Fitting a nanobody to the helices and strands of a RelE toxin

How can one binder suit a surface that is partly oily and partly polar? On the addiction module toxin RelE from Phyllobacterium zundukense, aromatic and aliphatic side chains lie close to arginines, a glutamine and an aspartate. A nanobody must cover the nonpolar parts without leaving polar groups buried and unpaired.

Target sequence: MKQLKFLGDSIKRLRDFPAFARQDAGYQLDKVQRGEEPDDYKPMPSISRGVAEIRIWDDSGTYRLIYTAKMPDAVCVLSVFQKKTQTTRAQEIRLA

Starting nanobody sequence: QVQLQESGGGLVQAGGSLRLSCAASGSIFSDDDSGWYRQAPGKQRELLASIGDDDKTSYADSVKDRFTISRDNAKNTVYLQINSLKPEDTAVYYCNSFILSEDGTLRVYWGQGTQVTVSS

Predicted starting complex, target first:
Amino acid sequence: MKQLKFLGDSIKRLRDFPAFARQDAGYQLDKVQRGEEPDDYKPMPSISRGVAEIRIWDDSGTYRLIYTAKMPDAVCVLSVFQKKTQTTRAQEIRLA
Amino acid sequence: QVQLQESGGGLVQAGGSLRLSCAASGSIFSDDDSGWYRQAPGKQRELLASIGDDDKTSYADSVKDRFTISRDNAKNTVYLQINSLKPEDTAVYYCNSFILSEDGTLRVYWGQGTQVTVSS
């Protein structure tokens, strides 16, 4: 089971999710730590090989976790954000 | 060490109700997010309801208006009231406790599950 590491302000942003989205995000990250795939994810080769986006759906909006699990002992959460626009999403990914 | 135990499942007629309980060893629910999930055979486990450390609740659209999550910190127990049950609600129901520690450590504790079977 891999360790979970949060880069930048991603842990603070995850804590700010509504409870339902935070629960689902925790569940999906736990699966990735065990070597399983998240329920709803998209590979992000435009960022780097081995990077993917977990998609979280909530009544308040949609949320994204950008992560990589290519390291043998860690899952790194690179960026956490609520999807507002494609431009905003690109900025969040670049800052990761 | 935290252990969770679900109870209250069983066989029930369509239209009936059950109250599921999730009892924890130790004092974890007052500071944790808790959630109820279910998993039918051959399907992915799905989140049904959540209750945060601030007692705010949220529900999946599929069970909104029929299910109610609550917490009793004195009994260290989280409940799921499940009403107006349908055959498609048949599944194993799981509770969890979710802790994201100040150091960034994620800990998720699961119960063993309780079977709910709804007959037509």

Computation supplies every structure here and every verdict on whether binding rises, falls or holds; nothing is measured. Residues are numbered sequentially along each chain, not by an antibody scheme. Substitutions are always in the nanobody, and each trial is compared with the working design, the best so far.

Q: What happens with Asp33His in CDR1 and Leu100Gln in CDR3?

A: The variant is a far poorer predicted binder. Asp33 forms a salt bridge with target Arg22, while Leu100 rests against target Phe6, Ile11 and Leu14. The variant has no reliable pose, but removing a charge partner and putting an amide on a nonpolar patch could both be costly.

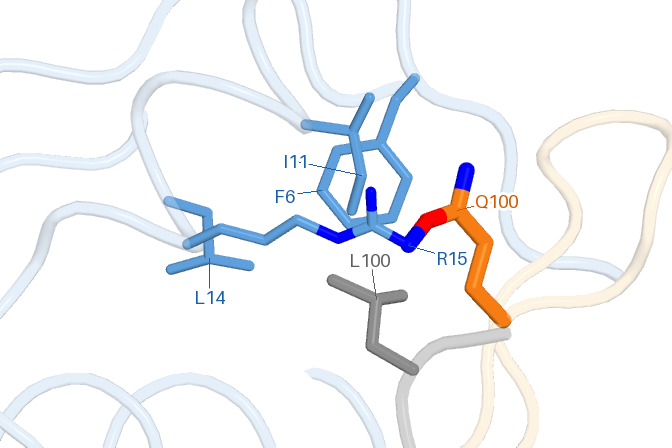
Leu100Gln beside target Phe6, Ile11, Leu14 and Arg15, with the old side chain gray, the new one orange and target residues blue. These views use one predicted model apiece and draw its polar contacts as dashes; some don't hold up in repeat predictions, and the text doesn't count them.

Q: How does Val108Asn in CDR3 fare?

A: Predicted binding is about unchanged. Like valine, asparagine lies against target Asp30, and it adds a hydrogen bond to the backbone of target Gly26. Nanobody Tyr37 loses its bond to target Gln23, perhaps cancelling the gain. The starting design stays.

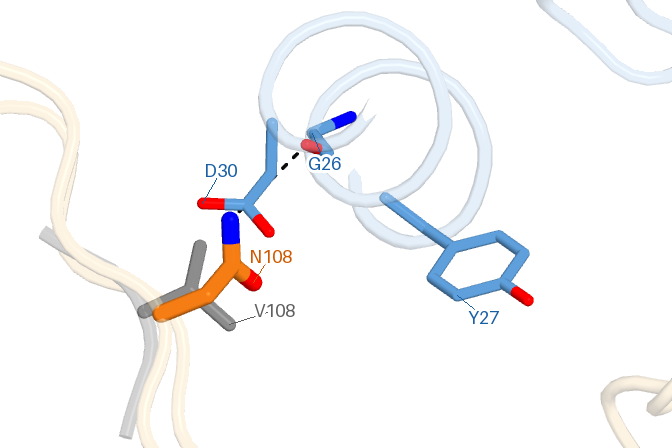
Val108Asn with target Gly26, Tyr27 and Asp30.

Q: What follows from Asp33Arg together with Ser101Thr in CDR3?

A: The pair underperforms in silico and yields no dependable pose. Arginine would put a positive charge where Asp33 pairs with target Arg22, so repulsion is plausible. Threonine might also disturb the hydrogen bond from Ser101's backbone to target Arg15.

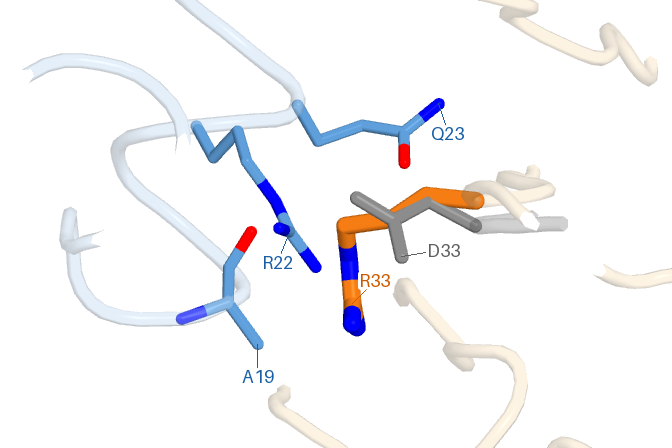
Asp33Arg near target Ala19, Arg22 and Gln23.

Q: What do Phe98Tyr and Leu106Glu do in CDR3?

A: Together they are expected to reduce affinity. Phe98 lies on target Arg22 and Gly26, and Leu106 on target Leu4 and Gly26. Both substitutions bring polar groups to packing positions, which may be the trouble, though the variant's placement is too uncertain to tell.

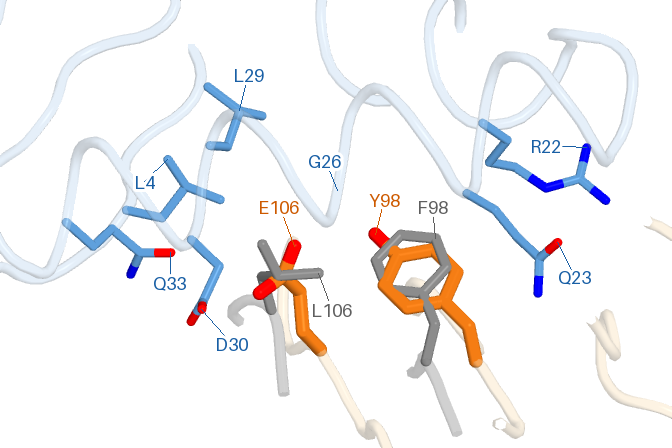
Leu106Glu and Phe98Tyr among target Leu4, Arg22, Gly26 and Asp30.

Q: How do Tyr59Glu in CDR2 and Leu106Ile compare?

A: The model finds binding about equally likely, and neither is kept. Position 59 only grazes target Phe20 with either side chain. Isoleucine retains leucine's contact with target Leu4 but not Gly26, so this nonpolar swap appears tolerable.

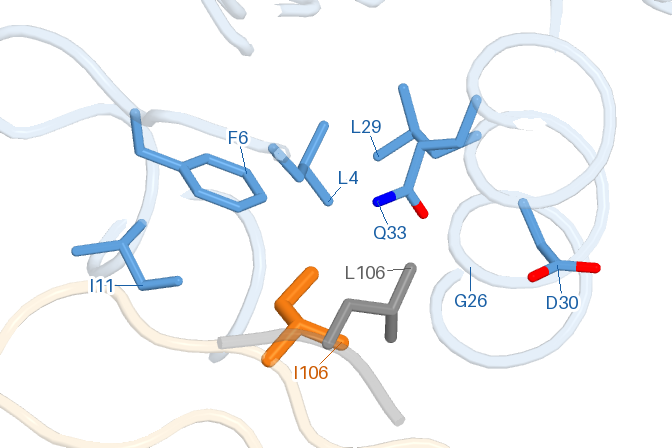
Leu106Ile with target Leu4, Phe6 and Gly26.

Q: What comes of Leu100Tyr with Gly104Trp, both in CDR3?

A: They perform much like the working design in silico and are set aside. Tyrosine meets target Ile11 and Arg15, giving up leucine's contacts with Phe6 and Leu14. Where glycine hardly reaches the target, Trp104 lies against Ile11 and forms a backbone-to-backbone hydrogen bond with Phe6. Gains and losses may balance.

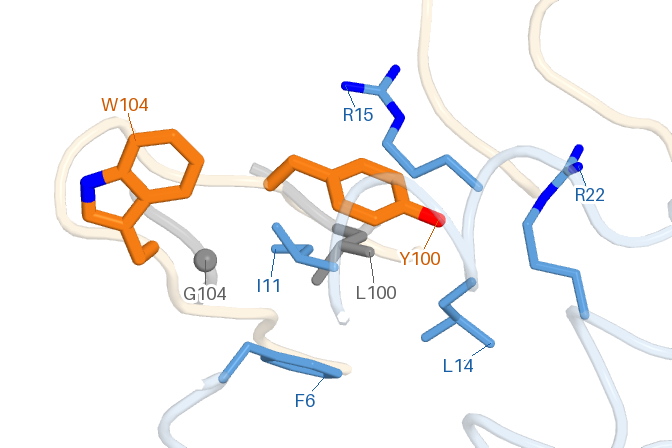
Leu100Tyr and Gly104Trp beside target Phe6, Ile11, Leu14 and Arg15.

Q: What is the effect of Asp33Thr with Ser50Phe in CDR2?

A: This variant is less likely to bind, by the model, and has no trustworthy pose. Threonine cannot supply the salt bridge to target Arg22, and phenylalanine cannot make serine's side-chain hydrogen bond to the backbone of target Phe20. Their separate effects are unresolved.

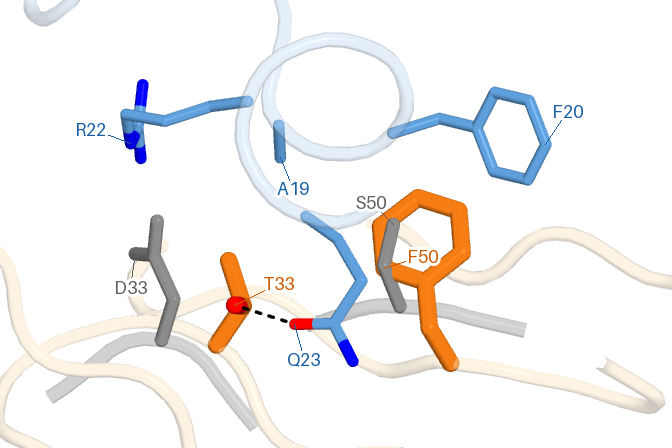
Ser50Phe and Asp33Thr near target Ala19, Phe20, Arg22 and Gln23.

Q: Where do Gly52Thr in CDR2 and Phe98Gln lead?

A: They give a far better predicted binder, which becomes the working design. Thr52 settles against target Ala19, which glycine only brushes. Gln98 keeps the ring's contact with target Gly26, trades Arg22 for Gln23, and hydrogen-bonds to the Gln23 backbone. A slim side chain with a polar tip may suit this stretch of helix, though either substitution could drive the gain.

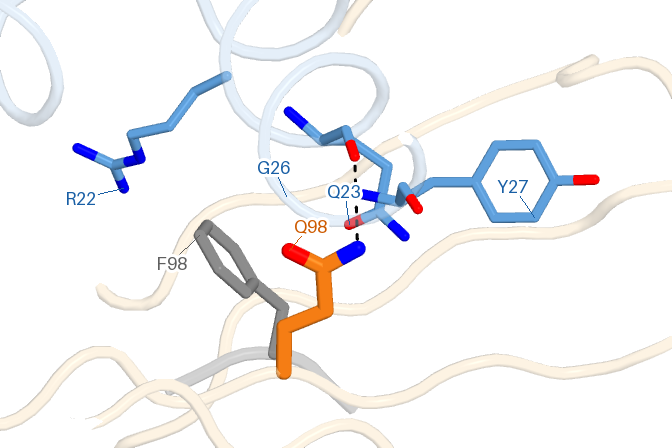
Phe98Gln with target Arg22, Gln23, Gly26 and Tyr27.

Q: What does Ser58Gly in CDR2 do alone?

A: It is expected to enhance affinity and is carried forward. Serine presses on target Phe20, whereas glycine only skims Ala19 and Phe20. Less contact does not itself explain a gain; removing the side chain may relieve crowding or free the backbone.

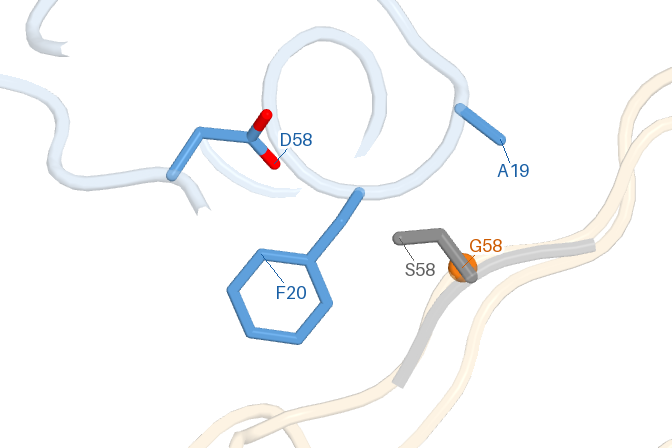
Ser58Gly beside target Ala19 and Phe20.

Q: How does the design respond to Leu100Phe and Ser101Tyr?

A: Predicted affinity falls sharply. Phe100 contacts target Ile11, Leu14 and Arg15 but loses leucine's contact with Phe6, and Tyr101 finds no stable partner. Both backbone hydrogen bonds from these positions to target Arg15 disappear, suggesting a displaced loop. A new salt bridge from nanobody Asp53 to Arg15 evidently does not compensate.

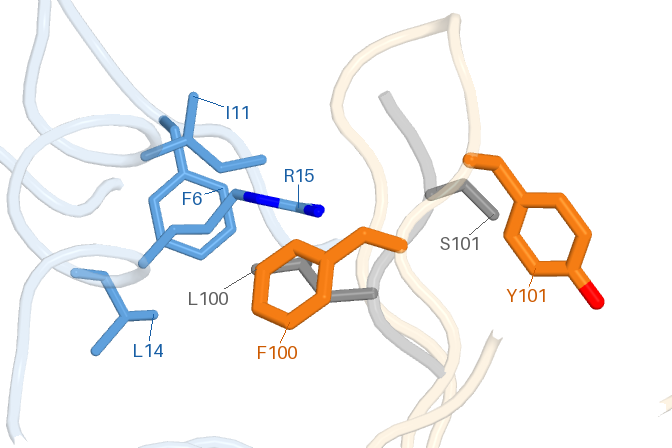
Leu100Phe and Ser101Tyr near target Phe6, Ile11, Leu14 and Arg15.

Q: What about combining Ser50Phe with Leu100Tyr?

A: The combination outperforms the working design in silico and replaces it. Phe50 gives up serine's hydrogen bonds to the target backbone to cover Ala19, Phe20 and Gln23. Tyr100 loses leucine's Phe6 contact and backbone bond to Arg15 but spans target Ile11, Leu14, Arg15 and Arg22. Nanobody Arg45 and Thr105 gain hydrogen bonds to target Tyr27 and Leu4, respectively. Broader packing plausibly helps. Both substitutions appeared earlier without benefit, so their partners and background seem to matter.

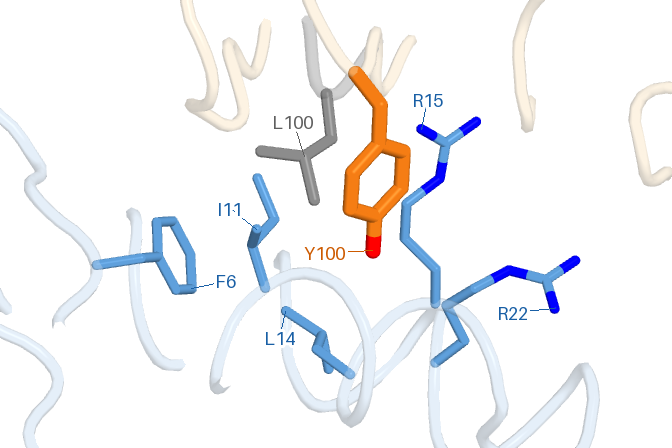
Leu100Tyr with target Ile11, Leu14, Arg15 and Arg22.

Q: What results from Asp33Thr with Asn96Tyr in CDR3?

A: Binding becomes far less likely, by the model. Thr33 exchanges the salt bridge with target Arg22 for a hydrogen bond to Gln23, although nanobody Asp32 now pairs with Arg22. Tyr96 drops asparagine's bond to target Gln23 and bonds to the backbone of Tyr27, while nanobody Gln98 loses its bond to the Gln23 backbone. The rearranged polar network seems an inferior fit.

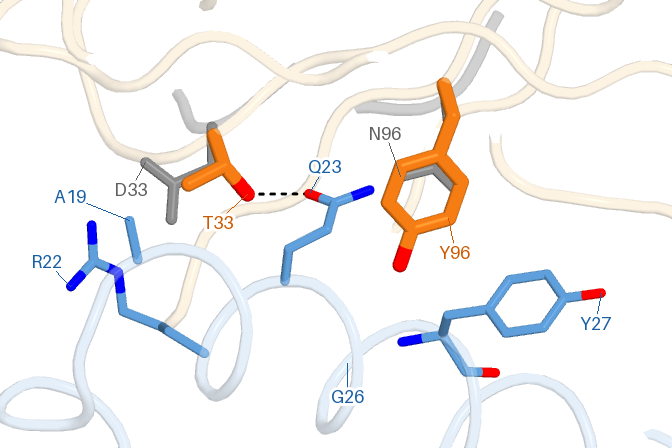
Asn96Tyr and Asp33Thr among target Arg22, Gln23, Gly26 and Tyr27.

Q: How do Phe50Ser and Tyr100Phe perform?

A: They make a much poorer predicted binder. Ser50 regains hydrogen bonds to the backbone of target Ala19 and Phe20 but no longer covers those residues, and the bonds made by nanobody Arg45 and Thr105 vanish. Phe100 touches the same residues as tyrosine. The lost ring at 50, the lost hydroxyl at 100, or both could be responsible.

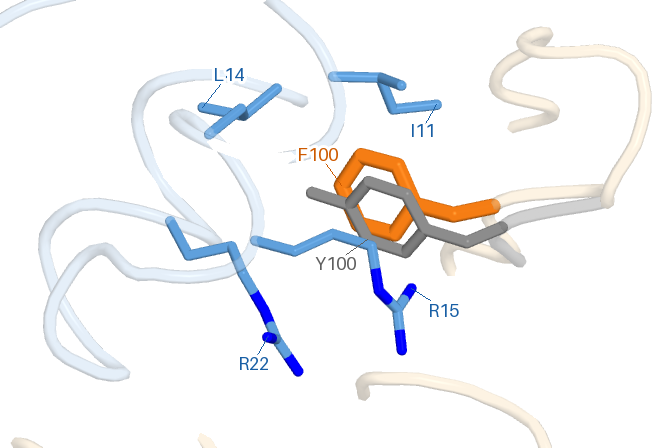
Tyr100Phe beside target Ile11, Leu14, Arg15 and Arg22.

Q: What happens with Phe50Trp and, in CDR3, Thr105Tyr?

A: Affinity is expected to drop. Tryptophan covers the same target residues as phenylalanine, Ala19, Phe20 and Gln23, so its bulk reaches nothing new. Tyr105 makes only glancing contact and loses threonine's hydrogen bond to the backbone of target Leu4, one possible cause.

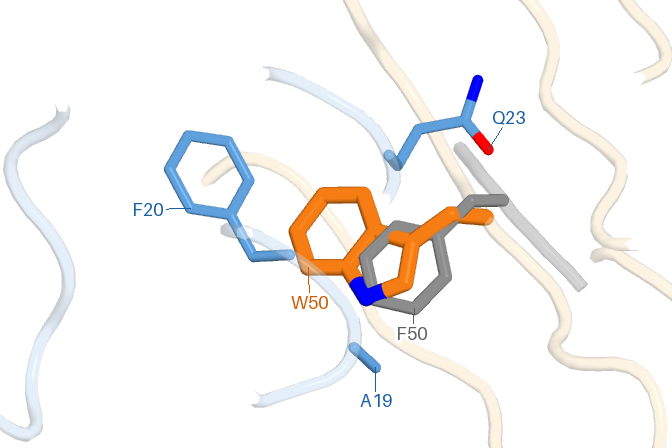
Phe50Trp with target Ala19, Phe20 and Gln23.

Q: What is the outcome of Gln98Glu with Val108Asn?

A: The variant underperforms badly in silico, with no reliable pose. Val108 contacts target Asp30, and Val108Asn alone was neutral in the starting design, so suspicion falls on Glu98. Its carboxylate cannot donate a hydrogen bond to the backbone of target Gln23 as glutamine's amide can, and burying a charge is costly.

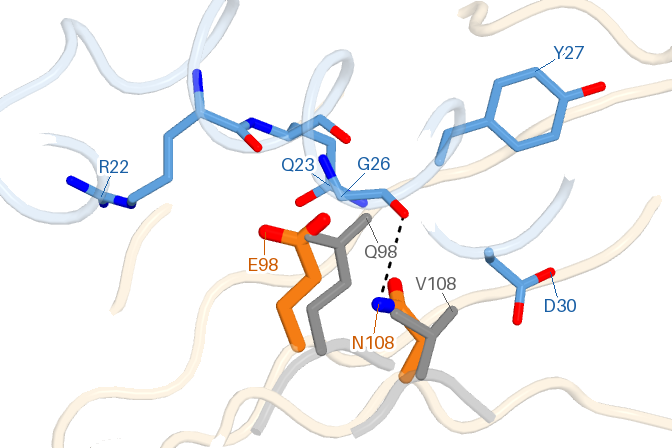
Gln98Glu and Val108Asn near target Gln23, Gly26, Tyr27 and Asp30.

Q: How do Gly35Phe in CDR1 and Tyr100Ile fare?

A: The model rates binding far less likely and cannot place the variant with confidence. Gly35 sits just within reach of target Gln23, where a ring may not fit. Isoleucine is also shorter than tyrosine and may fail to span target Ile11, Leu14, Arg15 and Arg22.

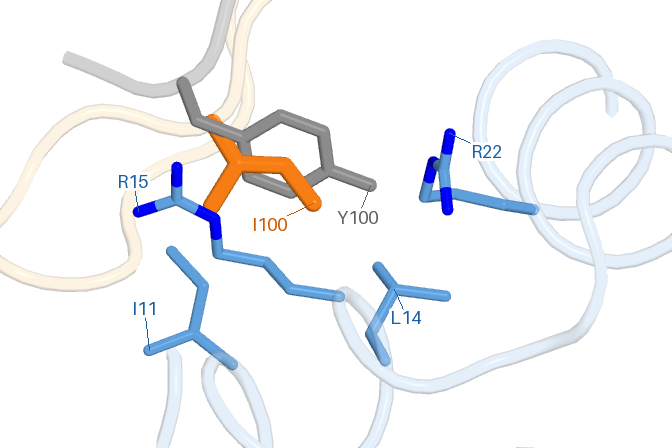
Tyr100Ile, laid onto the earlier design's pose, with target Ile11, Leu14, Arg15 and Arg22.

Q: What do Gln98Phe and Tyr100Phe do together?

A: They are expected to reduce affinity greatly. Both rings keep their predecessors' packing partners, including target Gln23 and Gly26 for position 98, but the hydrogen bond to the Gln23 backbone is gone. That loss may matter; the contacts reveal no role for tyrosine's hydroxyl, though one remains possible.

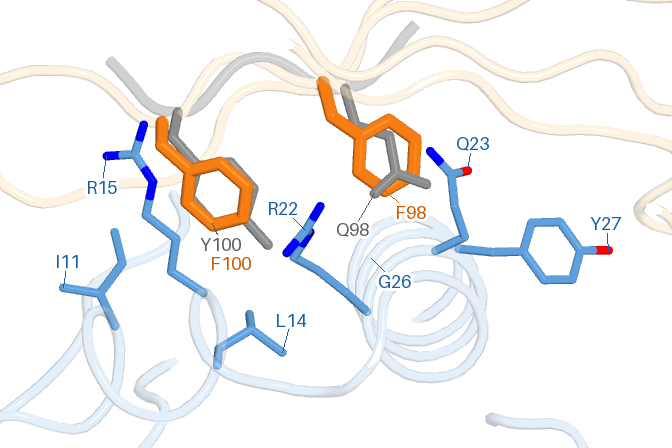
Tyr100Phe and Gln98Phe among target Ile11, Arg15, Arg22, Gln23 and Gly26.

Q: What does Gln98Leu do by itself?

A: It gives a poorer predicted binder. Leucine still touches target Gln23 but loses the backbone hydrogen bond and the Gly26 contact, while nanobody Tyr100 slips away from target Leu14 and Arg22. This lone substitution supports the inference that position 98 benefits from an amide as well as from filling space.

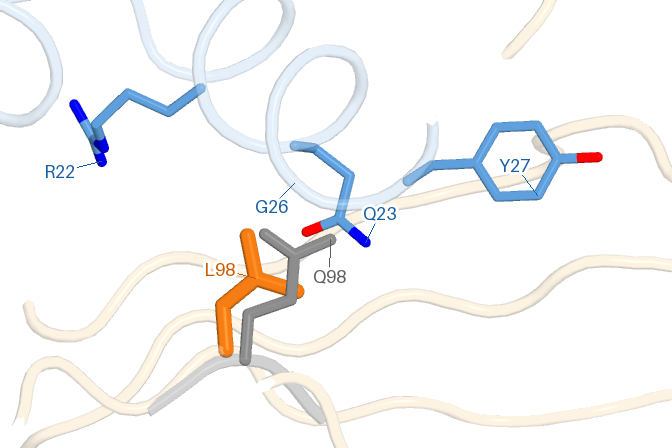
Gln98Leu with target Arg22, Gln23, Gly26 and Tyr27.

The best design overall carries Ser50Phe, Gly52Thr, Ser58Gly, Phe98Gln and Leu100Tyr. It is a far better predicted binder than the start, and its interface is modelled with confidence.

Final nanobody sequence: QVQLQESGGGLVQAGGSLRLSCAASGSIFSDDDSGWYRQAPGKQRELLAFITDDDKTGYADSVKDRFTISRDNAKNTVYLQINSLKPEDTAVYYCNSQIYSEDGTLRVYWGQGTQVTVSS

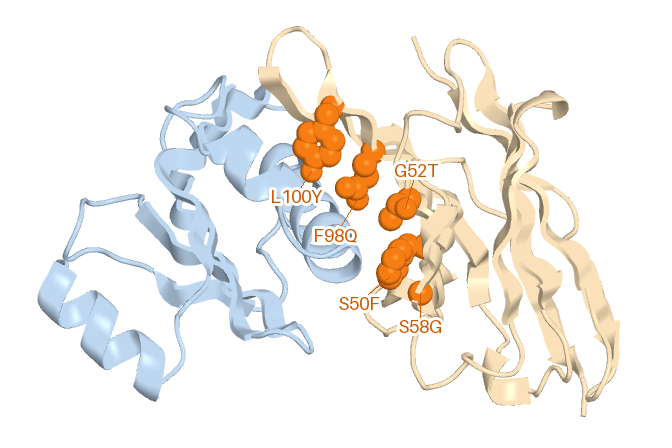
The whole final complex, with the target pale blue, the nanobody pale orange and side chains that differ from the start as orange spheres.

What does this target want from a binder? The predictions favor polar partners for its central helix: nanobody Gln98, Asn96 and Tyr37 bonding to target Gln23, and Asp33 pairing with target Arg22. Around these they favor aromatic cover, with Phe50 over target Ala19 and Phe20, and Tyr100 across target Ile11, Leu14, Arg15 and Arg22. Thr52 and a minimal side chain at 58 suit the CDR2 edge. In CDR3, Thr105 and nonpolar Leu106 meet the target's strand at Leu4 and Phe6. Framework Leu47 covers target Phe20, while framework Arg45 and Trp110 rest on target Tyr27.

The predictions disfavor nonpolar or charged replacements for Gln98, any tested replacement for Asp33 or Tyr100, and large rings at 35, 96, 101 and 105. Most of these cautions come from paired substitutions and remain tentative; the preferences for Gly58 over serine and Gln98 over leucine rest on single changes.